# Nanobody swaps against a PilZ domain-containing protein

The nanobody covered a patch of β-strands on a PilZ domain-containing protein from Candidatus Omnitrophota. Aromatic and aliphatic side chains lay across this surface, bordered by loops and helices carrying several arginines and lysines. The structures and binding effects described here, however plausible, were computed and not measured.

Target sequence: MSQKVERRKYPRIRDENISIKLSGDGFDTITQSLDVSASGIYCKVDRPIPVMSRVQLVLSLPGKPNASHPITMNIDGVVVREHPVKKDGRVQYYDVAIFFNMLMPKERKSLIQYINSRVE

Starting nanobody sequence: QVQLQESGGGLVQPGGSLRLSCAASGSISSDNVMGWYRQVPGKERELVATILSNGGTSFADSARGRFTISRGNAKNTVYLQMNNLKPEDTAVYYCWSIDFSEGIEETWGQGTQVTVSS

Residues were numbered sequentially along each chain, without an antibody numbering scheme. Each variant was made from the baseline, the best design up to that point, and compared with it.

## T50R

T50R, in CDR2, sharply decreased predicted affinity. The binder's Thr50 had rested against target Phe99, and with arginine there the nanobody could not be placed reliably. A long, charged side chain probably fitted poorly where a small one had met an aromatic ring. The starting design remained the baseline.

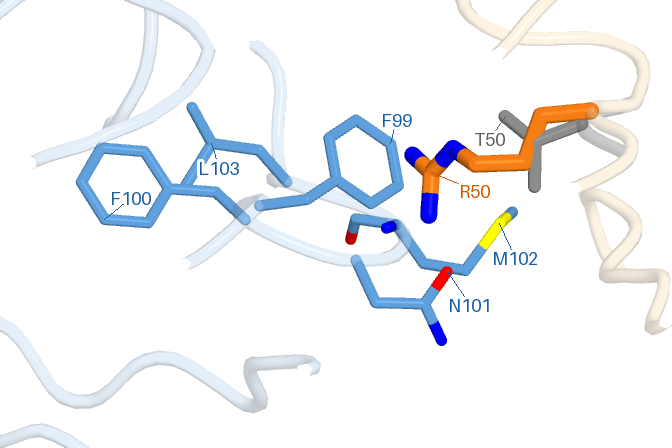
T50R overlaid on the earlier pose near target Phe99, Asn101 and Met102, with the old side chain gray, the new one orange and target residues blue. In every panel, a dashed line is a polar contact in that particular model; the text goes by what most predictions agree on, which may be fewer bonds.

## F59M, I104E and E105D

Predicted affinity decreased steeply with F59M in CDR2 and I104E and E105D in CDR3. The binder's Ile104 had lain across target Asp35, Val36, Ser37, Gly40, Ile41 and Tyr42. Glutamate exchanged that broad contact for hydrogen bonds to target Ser37 and Ser39, and the nanobody shifted. Binder positions 59 and 105 made little contact before or after, so losing the isoleucine was the likeliest cause, though it was not tested alone.

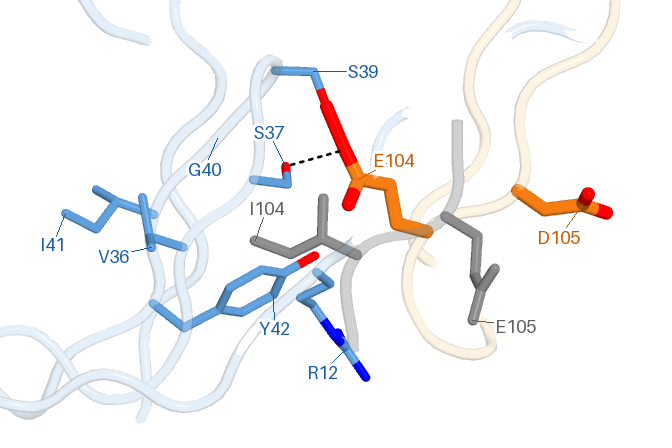
I104E and E105D beside target Arg12, Ser37, Ser39 and Tyr42.

## W96F, S101P and G103S

Together, the CDR3 swaps W96F, S101P and G103S decreased predicted affinity. The binder's Phe96 still met target Phe99, Pro101 lost a faint contact with target Arg81, and Ser103 gained hydrogen bonds to target Arg12 and, through the backbone, Tyr42. Elsewhere, binder Tyr37 parted from target Arg108, and binder Leu52 from target Phe99. The new polar contacts apparently could not offset the losses.

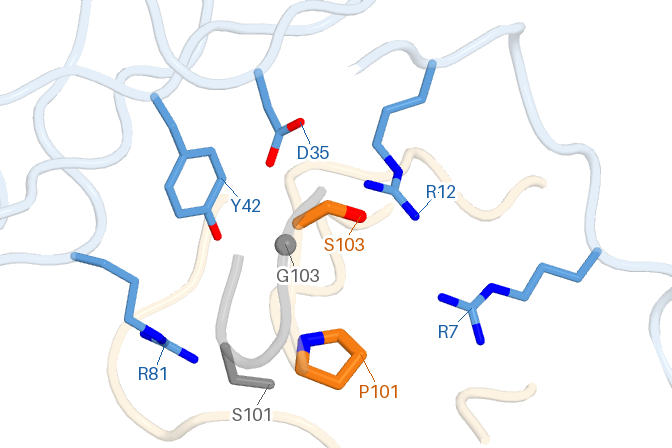
G103S and S101P with target Arg12, Asp35, Tyr42 and Arg81.

## I98L, I104F and E106D

A large decrease in predicted affinity followed I98L, I104F and E106D, all in CDR3. The binder's Ile98 had touched target Ser39 and Phe99, Ile104 had covered the strands around target Gly40, and Glu106 had hydrogen-bonded to target Ser39. Reshaping three neighboring contacts may have spoiled the loop's fit, but the variant gave no dependable complex and no single swap could be blamed.

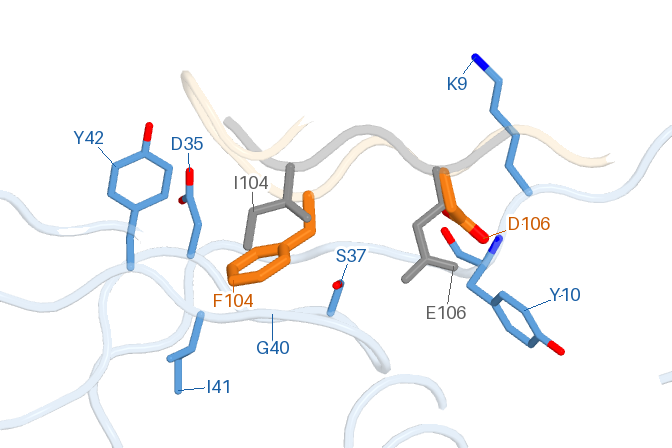
I104F and E106D overlaid on the earlier pose, near target Lys9, Tyr10, Ser37 and Tyr42.

## L52I

On its own, L52I in CDR2 greatly decreased predicted affinity. The binder's Leu52 had nestled against target Met52, Val78 and Phe99, whereas the variant's placement was uncertain. Isoleucine is similarly hydrophobic but branches closer to the backbone, which suggested that this patch was sensitive to shape.

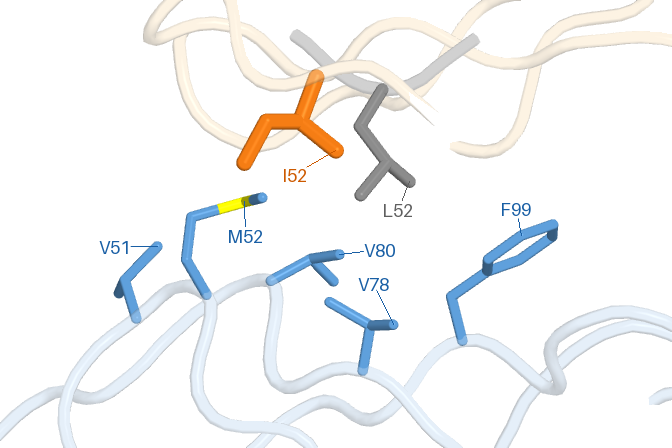
L52I beside target Met52, Val78 and Phe99.

## D31V, F59V and G103L

The variant with D31V, F59V and G103L, one swap in each CDR, showed decreased predicted affinity. Valine removed the salt bridge between binder Asp31 and target Arg81. The binder's Val59 and Leu103 only grazed target Met102 and Arg12, respectively, and its Tyr37 and Leu52 again lost their hold on target Arg108 and Phe99. These losses plausibly outweighed gains elsewhere, such as binder Asn32 meeting target Val80.

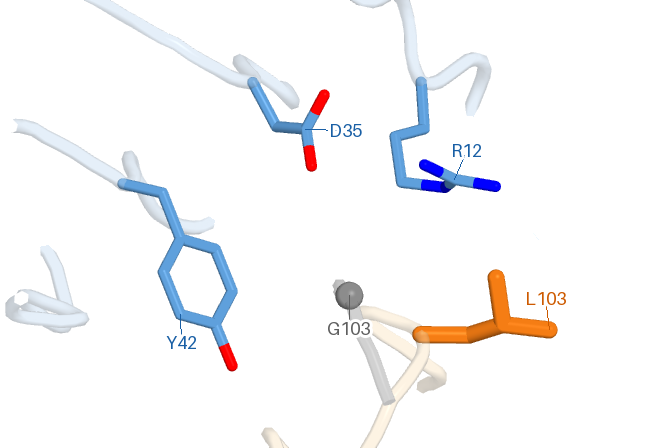
G103L near target Arg12, Asp35 and Tyr42.

## S101Y and G103S

Pairing S101Y with G103S in CDR3 decreased predicted affinity. The binder's Tyr101 lay against target Arg81 and made a backbone hydrogen bond with it, where serine had hardly reached. Binder Ser103 stayed at the margin, as glycine had. The contacts did not explain the decrease.

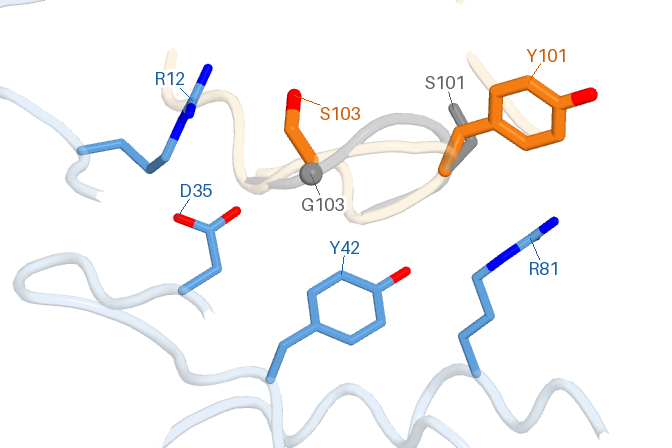
G103S and S101Y with target Arg12, Asp35, Tyr42 and Arg81.

## S58M

Predicted affinity decreased with the CDR2 swap S58M. The binder's Ser58 had hydrogen-bonded to target Asn101 and touched Met102. Methionine gave up that bond and reached target Val78 and Phe99, both of which binder Leu52 lost. It seemed to compete with its own neighbor for a hydrophobic patch that was already covered.

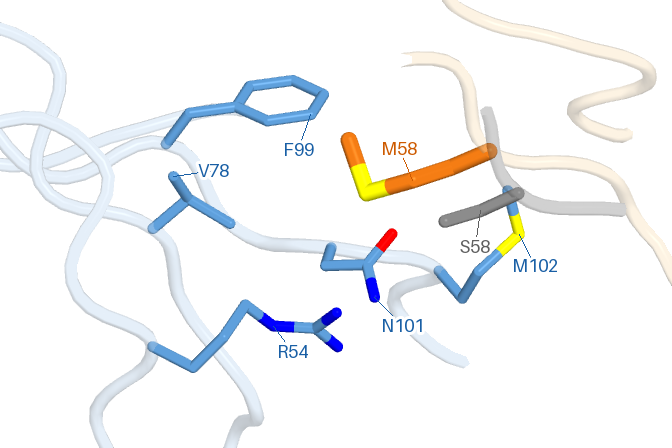
S58M among target Val78, Phe99, Asn101 and Met102.

## L52F and E106R

Combining L52F in CDR2 with E106R in CDR3 decreased predicted affinity sharply. The binder's Leu52 had occupied the hydrophobic patch, while Glu106 had touched target Tyr10 and hydrogen-bonded to Ser39. No trustworthy arrangement emerged for the variant. The larger ring may have crowded the patch, or arginine may have been repelled near target Arg108; this pair could not separate the two possibilities.

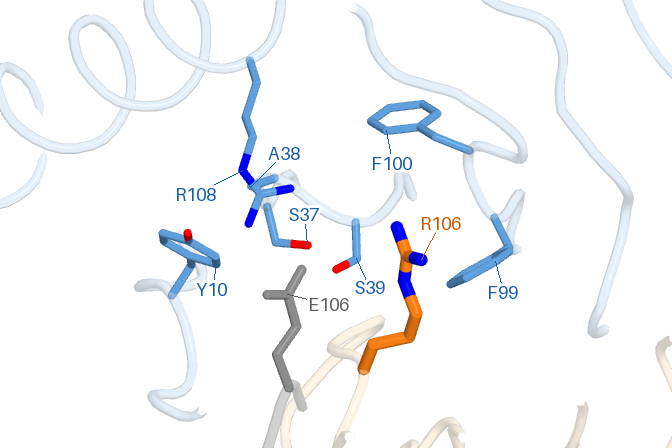
E106R near target Tyr10, Ser39 and Arg108.

## L52N and I98G

L52N in CDR2 and I98G in CDR3 brought a large decrease in predicted affinity. The binder's Leu52 and Ile98 had both pressed against target Phe99. With one made polar and the other stripped of its side chain, the nanobody had no well-defined position, probably because too much hydrophobic contact was gone. The baseline was still the starting design.

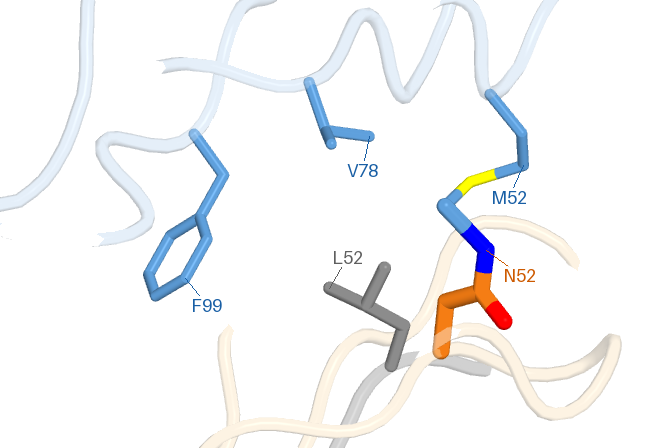
L52N facing target Met52, Val78 and Phe99.

## I98V

Predicted affinity increased with I98V in CDR3. The binder's Val98 kept the contact with target Ser39 but no longer reached Phe99, and binder Tyr37 lost its hydrogen bond to target Arg108. These changes did not account for the gain, though a smaller side chain that kept isoleucine's β-branching may have fitted more easily. This variant became the baseline.

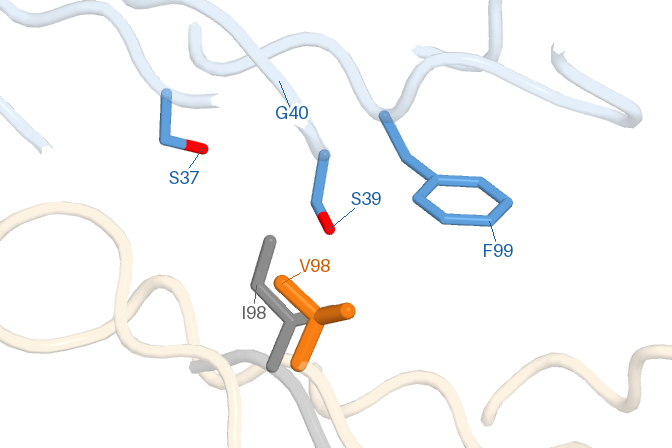
I98V beside target Ser37, Ser39, Gly40 and Phe99.

## N32T and L52F

Adding N32T in CDR1 and L52F in CDR2 increased predicted affinity. In the baseline, binder Leu52 touched target Val78 and Phe99; phenylalanine covered both and target Met52 as well. Binder Val98 also reached target Phe99, while binder Trp108 lost contact with target Arg108.

Binder position 32 made no lasting contact in either form, so fuller coverage of the patch was the likelier explanation, although neither swap was isolated. In hindsight, E106R looked more suspect in the earlier pairing with L52F. N32T and L52F were both carried forward.

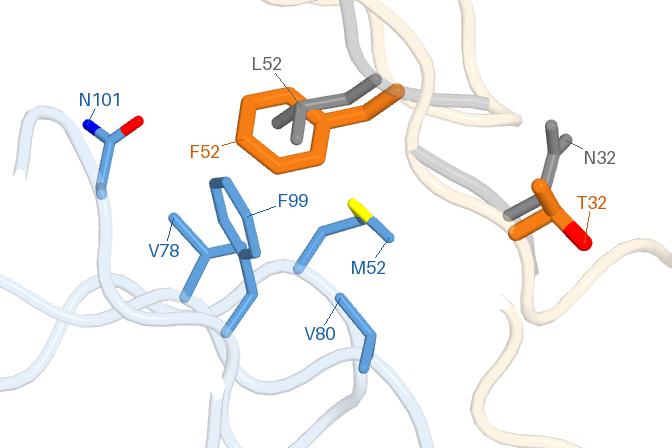
L52F and N32T with target Met52, Val78, Val80 and Phe99.

## F52L, S58K and E102R

With F52L and S58K in CDR2 and E102R in CDR3, predicted affinity decreased. The binder's Leu52 touched the same three residues as phenylalanine, and its position 102 stayed clear of the target. Binder Lys58 formed a salt bridge with target Asp76, but lost serine's hydrogen bond to Asn101 and came close to the positive target Arg54. That repulsion and the loss of the aromatic ring could both have contributed. The baseline was unchanged.

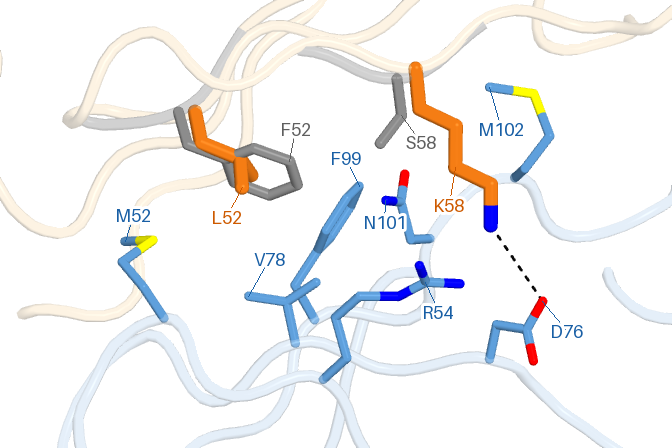
F52L and S58K with target Met52, Arg54, Asp76, Phe99 and Asn101.

## S30R, S58D and E106D

An increase in predicted affinity came with S30R, S58D and E106D, one in each CDR. The binder's Asp58 kept the hydrogen bond to target Asn101 and added a salt bridge with Arg54, offering an opposite charge where lysine had offered a like one. In the baseline, binder Glu106 had engaged target Ser39 and Arg108; the shorter aspartate instead made backbone hydrogen bonds with target Lys9 and Tyr10.

In the binder's framework, Tyr37 gained contact with target Tyr10, and Glu44 with target Lys109. Binder Arg30, like the serine before it, had no persistent partner. The new salt bridge was a plausible contributor, but the gain belonged to the three swaps together, and all entered the baseline.

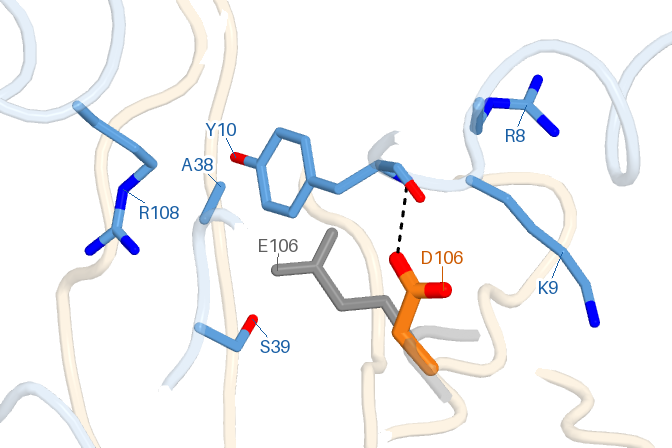
E106D among target Lys9, Tyr10, Ser39 and Arg108.

## V98N, F100W and D106N

The CDR3 swaps V98N, F100W and D106N greatly decreased predicted affinity. The binder's Phe100 had sat among target Gly40, Val80, Ala97, Ile98 and Phe99. Binder Val98 had met target Ser39 and Phe99, and binder Asp106 had met target Lys9 and Tyr10. The variant could not be positioned with confidence. Tryptophan's bulk, a polar amide beside target Phe99 and the loss of a negative charge near basic residues were all possible causes. None of the swaps was kept.

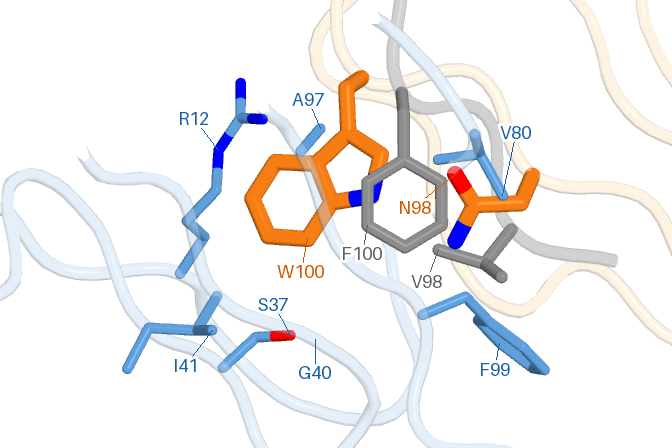
F100W and V98N near target Gly40, Val80, Ala97 and Phe99.

## S101P

Predicted affinity decreased steeply when S101P was made alone in CDR3. Serine and proline both merely brushed target Tyr42 and Arg81, yet binder Tyr37 lost target Tyr10 and binder Glu44 lost target Lys109. Proline restricts the backbone and lacks an amide hydrogen, so it may have distorted the loop beside binder Phe100 and changed how the framework sat. The swap was dropped.

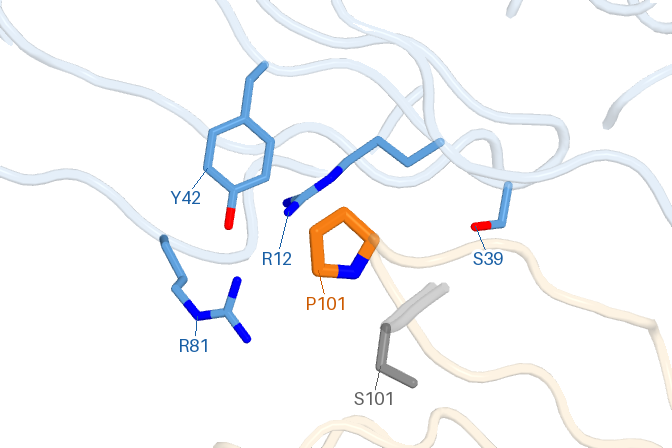
S101P near target Tyr42 and Arg81, with the old binder overlaid on the new pose.

## The final design

The best design carried S30R, N32T, L52F, S58D, I98V and E106D. Its predicted affinity was greatly increased over the start, and its interface was modelled with confidence.

Final sequence: QVQLQESGGGLVQPGGSLRLSCAASGSISRDTVMGWYRQVPGKERELVATIFSNGGTDFADSARGRFTISRGNAKNTVYLQMNNLKPEDTAVYYCWSVDFSEGIEDTWGQGTQVTVSS

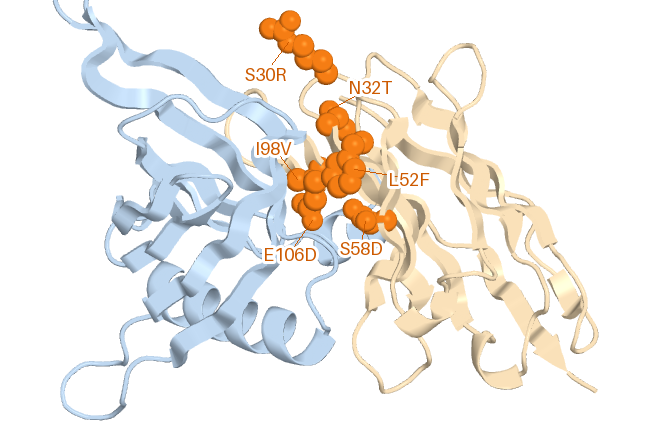
The whole final complex, with the target pale blue, the binder pale orange and side chains that differ from the start as orange spheres.

## What this target wanted from a binder

The predictions favored closely fitted hydrophobic side chains around target Phe99, supplied by binder Val33, Phe52, Trp96, Val98 and Phe100, with the small Thr50 alongside. Binder Ile104 extended this cover toward target Tyr42. Shape appeared to matter: valine beat isoleucine at binder position 98, while position 52 accepted leucine or phenylalanine but not isoleucine.

Around that center, the predictions favored acidic residues facing the target's basic rim. Binder Asp31, Glu44, Asp58 and Glu105 paired with target Arg81, Lys109, Arg54 and Arg12, respectively. Binder Asp106 and the framework residues Tyr37, Arg45 and Trp108 held the target's stretch from Arg8 to Tyr10.

Single swaps argued against arginine at binder position 50, methionine at 58 and proline at 101. Less directly, combined swaps argued against polar residues at 52 and 98, replacing Phe100, Gly103 or Ile104, removing the acid at 31 or 106, and placing a positive charge at 58. New hydrogen bonds at the edge were not enough to increase predicted affinity when contact at the hydrophobic center was lost.